# Fitting a helical minibinder to a Hymenobacter ABM domain

A glutamate projects from a helix of the target, an ABM domain-containing protein from Hymenobacter, and offers a binder both a negative charge and a short hydrocarbon stem to lean on. The rest of the site spreads across helices, strands and proline-rich loops. The binder is a helical protein of 91 residues.

Target sequence: MPTSDKVAERHLLVTVQSQPAHRARVQEILLELVGLVRAEPGCIYYNIFQQAEAPDTFLIAAAWLDDEAIAAHPTPPQSRLVEQLLPLLTAPMQVLPIRRVSENPA

Starting binder: STQRLLEIVREKVEKVKKTNDKYEILKNILGIAIVVARNISENTVGGKLNPEYKKILLKEARKLLKIVEKKNISEILVQLAKNLIEVIESA

No binder here has been made or tested; the structures and binding effects are all predictions.

That glutamate is target E83. In the starting design it forms a salt bridge with binder K22 and a hydrogen bond with binder Y23. Both belong to helix 2, which runs across the site, flanked by helices 1 and 4. Each candidate is compared with the template, meaning the best design so far, and all mutations are in the binder.

## Helix 4 and the middle of helix 2

Problem 1. What happens when N39I in helix 2 is combined with L80Q in helix 4?

Solution. The candidate scores far above the starting design and becomes the template, carrying both mutations forward. Position 39 has no lasting contact with the target as either asparagine or isoleucine. At position 80, polar glutamine rests against target L86 just as leucine does. These contacts do not explain the gain, and neither mutation can be credited alone.

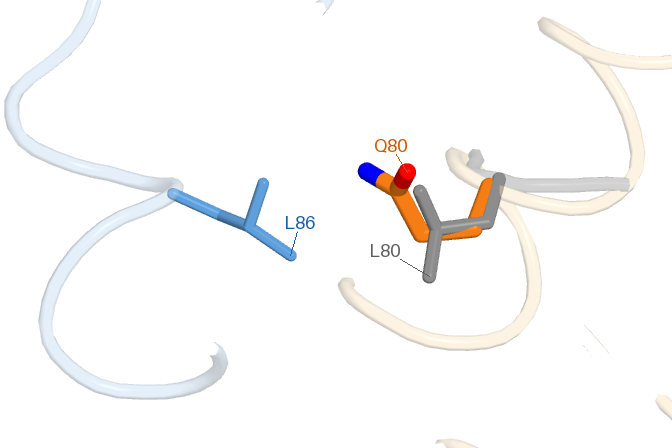
L80Q beside target L86, with the old side chain in gray, the new one in orange and the target residue in blue. In every panel, a dashed line is a polar contact in that particular model; a bond that most other predictions lack is treated as absent in the text.

Problem 2. How does I34M, midway along helix 2, compare with the template?

Solution. It is predicted to weaken binding, so I34 stays. Isoleucine lies against target L12 and I70, whereas methionine keeps L12 but trades I70 for H73. Both side chains are hydrophobic, which suggests that shape matters: the compact, branched one may fill this spot better than the long, flexible one.

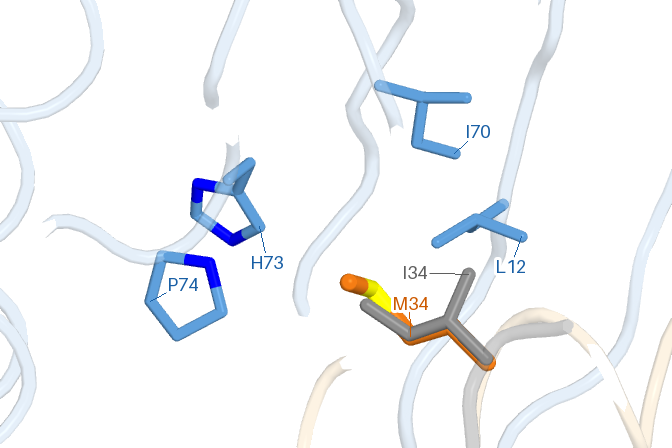
I34M with target L12, I70, H73 and P74.

## Position 26 and the target's E83 helix

Problem 3. What does L26F do by placing an aromatic ring early in helix 2?

Solution. The result is a large predicted loss, and the template is unchanged. Binder L26 nestles against target S79 and E83. With phenylalanine, the binder has no reliable modelled placement, so its new contacts are unknown. The rigid ring may fit poorly against the target helix.

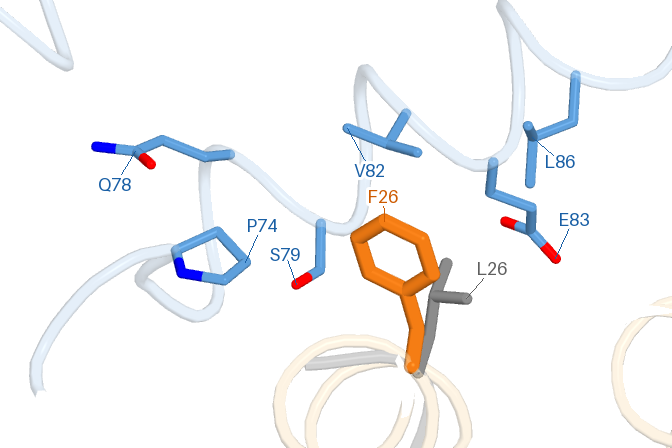
L26F laid onto the template's pose, with nearby target residues including S79, V82, E83 and L86.

Problem 4. How does helix 2 respond to a pair of methionines, L26M and I34M?

Solution. This candidate scores far below the template and is set aside. In the template, L26 meets target S79 and E83, while I34 meets target L12 and I70. The mutated complex is too uncertain to show what replaces these contacts. Since I34M alone costs less, L26M probably adds to the damage, though it is not examined on its own.

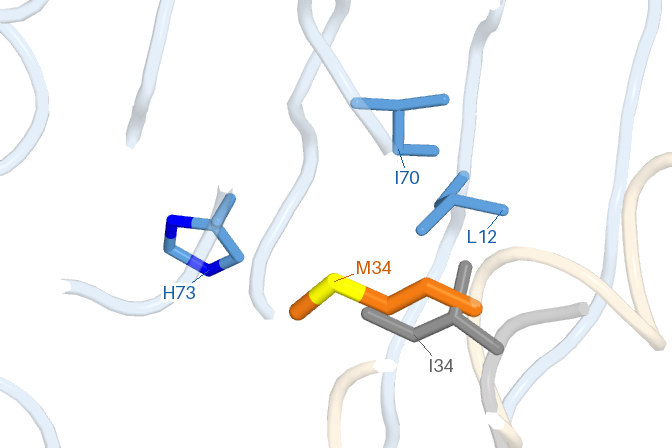
The I34M mutation of this pair, with target L12, I70 and H73.

Problem 5. What is the effect of a positive charge in helix 2, introduced by L26R?

Solution. The modelled interaction gets much weaker, and leucine is retained. Arginine could in principle pair with target E83, but no dependable arrangement of the complex emerges to support that idea. Leucine's position against target S79 and E83 may be too enclosed for a long, charged side chain that prefers water.

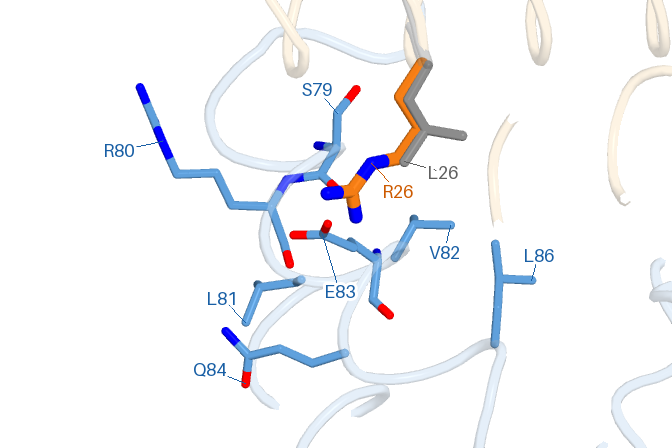
L26R laid onto the template's pose, with target S79 through Q84 and L86.

Problem 6. How does the smaller, neutral side chain of L26N fare at the same position?

Solution. L26N is predicted to be very harmful and is not kept. Again the binder cannot be placed with confidence, leaving nothing to compare with leucine's packing against target S79 and E83. Asparagine is roughly leucine-shaped but polar, so excess bulk cannot explain every loss here. Together, the variants suggest a need for both leucine's shape and its hydrophobicity.

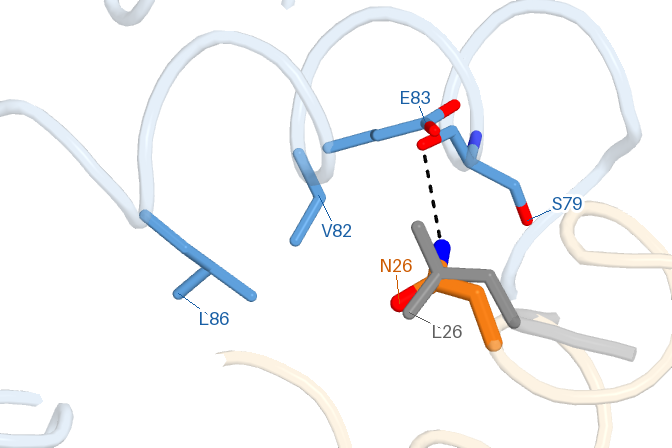
L26N with target S79, V82, E83 and L86.

## The ends of helix 2 and the periphery

Problem 7. What follows from S41A, late in helix 2, together with K70E in helix 3?

Solution. The pair is predicted to be harmless but brings no gain, so the template stands. Alanine touches target P97 as serine does, suggesting that the hydroxyl is dispensable. Binder position 70 makes no steady contact with the target whichever charge it carries.

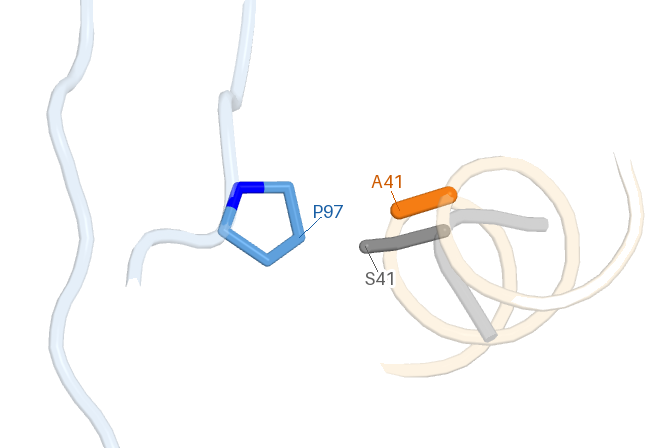
S41A next to target P97.

Problem 8. What does K27I do by exchanging a charged side chain for a branched hydrocarbon early in helix 2?

Solution. It is predicted to strengthen binding, and I27 enters the template. Lysine lies against target P74 and P76, while isoleucine meets T75, P76 and S79. None of these target residues offers a negative charge to balance lysine, so a shorter, nonpolar side chain plausibly suits the surface better.

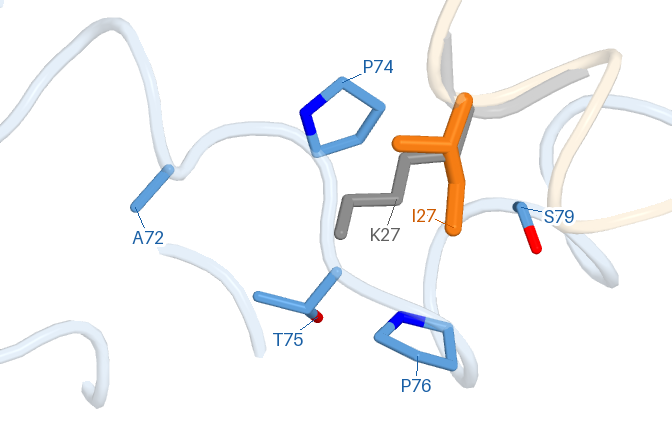
K27I with target A72, P74, T75, P76 and S79.

Problem 9. Does the charge reversal E52K in helix 3 alter the prediction?

Solution. The candidate scores about level with the template, which keeps E52. Neither glutamate nor lysine at this position engages the target consistently, which probably explains the indifference to charge.

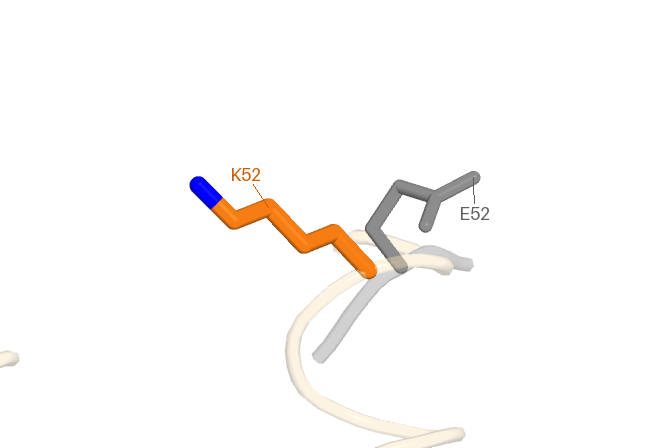
E52K, with no target residue near enough to be drawn.

Problem 10. What happens when neighbours in helix 2 change together, as L26F and I27V?

Solution. Predicted binding weakens sharply, and the pair is dropped. Template L26 contacts target S79 and E83, and I27 contacts target T75, P76 and S79, but the candidate yields no trustworthy pose. L26F alone already causes a large predicted loss. A smaller neighbour does not rescue it, and the result says little about valine itself.

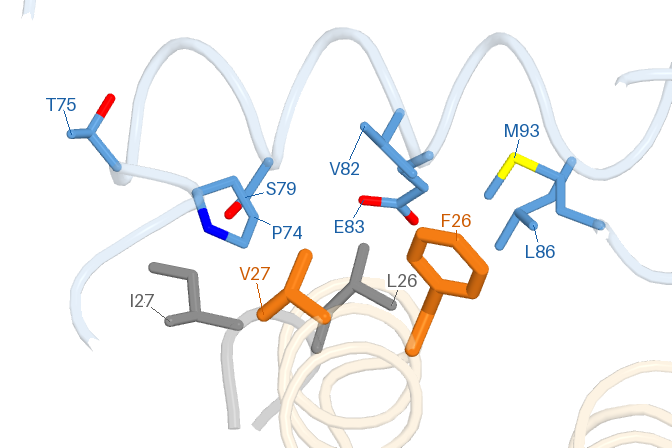
L26F and I27V, with target residues including P74, T75, S79, V82 and E83.

Problem 11. How does N83D, which turns an amide into an acid in binder helix 4, compare?

Solution. There is no clear predicted gain or loss, so the binder keeps N83. Both side chains rest on target P92. Their shapes are nearly identical, and this contact appears to tolerate the added charge.

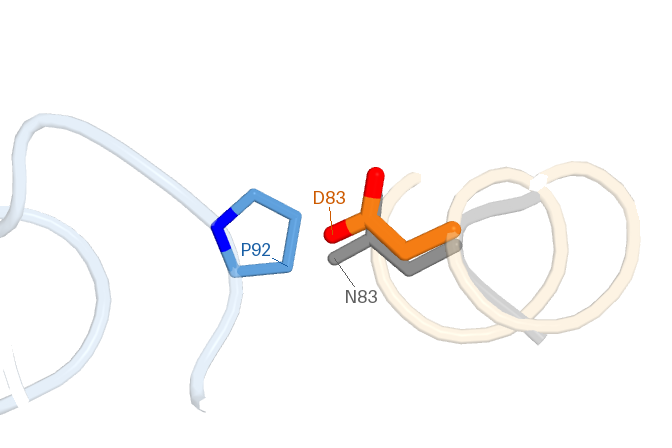
Binder mutation N83D beside target P92.

Problem 12. What comes of Y23E, which replaces an aromatic ring with an acid near the start of helix 2?

Solution. The modelled interaction gets weaker, and Y23 remains. Tyrosine spreads over target S79, R80 and E83 and forms a hydrogen bond to E83. Glutamate touches only R80, making a salt bridge, and binder I27 also loses contact with target T75. The new charge pair apparently cannot repay the loss of the ring's broad packing and its hydrogen bond.

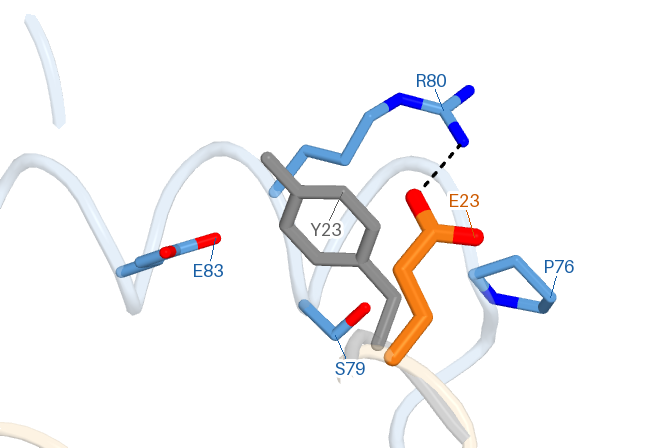
Y23E with target P76, S79, R80 and E83.

## Helix 2 across the target's loops and strands

Problem 13. What results from shrinking one helix 2 side chain with L30A while enlarging another with S41L?

Solution. The combination brings a large predicted loss and is not carried forward. Binder L30 reaches target P74 and V82, but alanine reaches only P74. Leucine at position 41 keeps target P97 and adds R99.

Elsewhere, binder helix 1 gains contacts with target D67 and A71, while binder L26 loses target S79 and binder I34 loses target L12. A gap at position 30, extra bulk at 41, or both may shift the binder, but their effects cannot be separated.

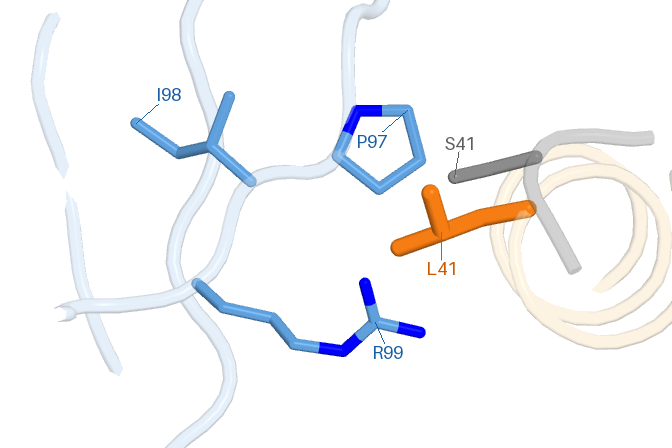
S41L with target P97, I98 and R99.

Problem 14. How do I27V and R38I, toward opposite ends of helix 2, fare together?

Solution. The candidate scores above the template and replaces it, bringing both mutations along. Valine keeps target T75 and P76 but gives up S79. Binder R38 forms a salt bridge with target D67, yet also presses against the like charge of target R10. Isoleucine forgoes the bridge and fits against target R10, I70 and P97.

In helix 1, binder R4 gains a salt bridge with target E68, while L5 and I8 settle onto target D67 and A71, respectively. Binder Y23 no longer packs against target S79, nor binder I34 against target L12. Replacing charge repulsion with nonpolar packing is a plausible reason for the gain, although neither mutation is isolated.

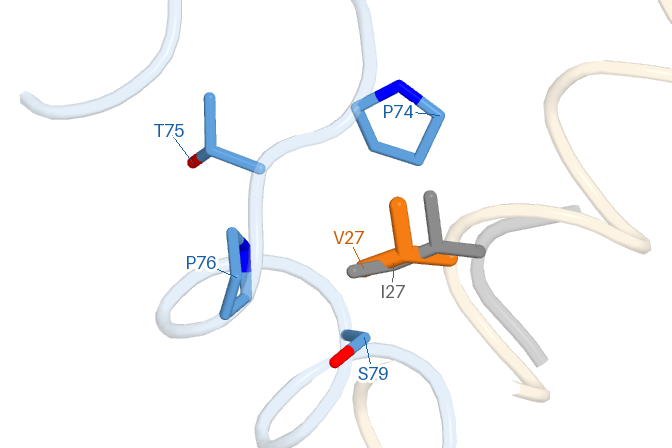
I27V with target P74, T75, P76 and S79.

Problem 15. What does L30V do by shortening a hydrophobic side chain in the middle of helix 2?

Solution. Predicted binding is essentially unchanged, and the template keeps L30. Valine holds on to target P74 but loses V82, which binder L26 now touches. Binder Y23 exchanges a backbone hydrogen bond to target S79 for packing against it, and binder V27 moves from target T75 and P76 to S79. These adjustments may compensate for the shorter side chain.

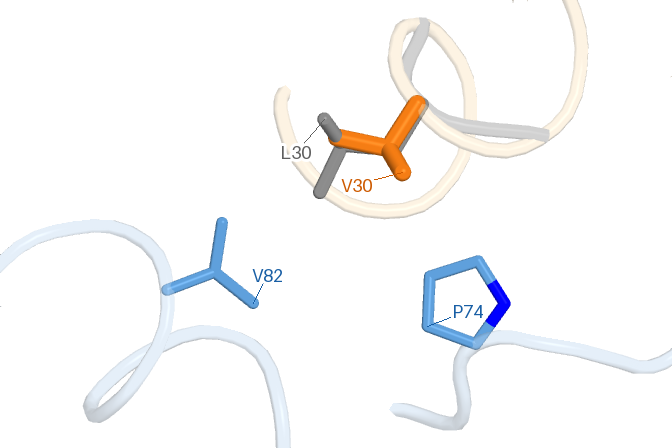
L30V with target P74 and V82.

Problem 16. What is the effect of V27A, which leaves only a methyl group at this helix 2 position?

Solution. V27A is predicted to be helpful and joins the template. Valine touches target T75 and P76, while alanine, though smaller, also meets P74. Binder Y23 gains contact with target P76, although binder K22 stops packing against target E83 and binder N83 leaves target P92. A small side chain may let helix 2 sit closer to this proline-rich stretch.

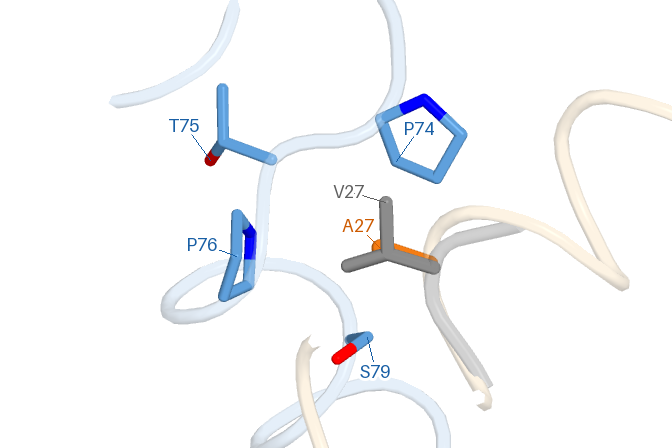
V27A with target P74, T75, P76 and S79.

## The whole interface

Candidate 16 is the best design overall and scores far above the start, from which it differs by K27A, R38I, N39I and L80Q.

Final binder: STQRLLEIVREKVEKVKKTNDKYEILANILGIAIVVAIIISENTVGGKLNPEYKKILLKEARKLLKIVEKKNISEILVQQAKNLIEVIESA

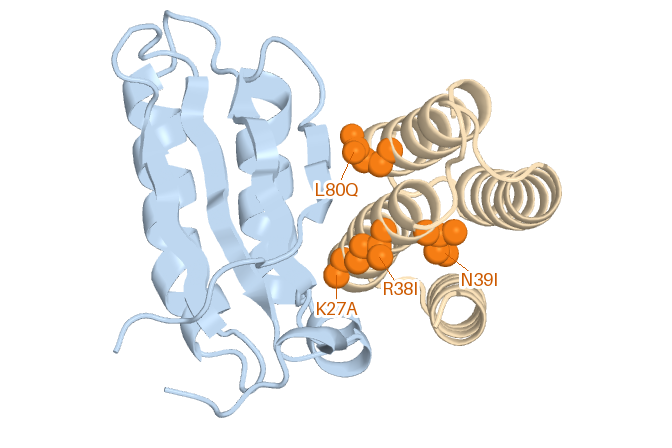
The final complex, with the target in pale blue, the binder in pale orange and the side chains of K27A, R38I, N39I and L80Q as orange spheres.

The predictions favor an interface carried by a largely nonpolar face of binder helix 2. Leucine is strongly preferred at position 26, against target S79 and E83. Beside it, binder Y23 supplies a broad ring and a hydrogen bond to target E83, and binder K22 supplies a salt bridge. Position 27 does best with a small, uncharged side chain against target P74, T75 and P76.

Farther along the binder, position 30 accepts leucine or valine, and position 34 prefers isoleucine to methionine. The favored design also has nonpolar I38 beside target R10, along with I39 and Q80, though each is supported only as part of a pair. Helix 1 contacts target D67, E68 and A71, helix 4 covers target L86, and binder E42 pairs with target R10. The charge changes at binder positions 52, 70 and 83 appear to matter little.

The predictions argue against aromatic, charged or polar replacements for binder L26, lysine at position 27, trading the Y23 ring for a salt bridge, and combining L26M with I34M or L30A with S41L.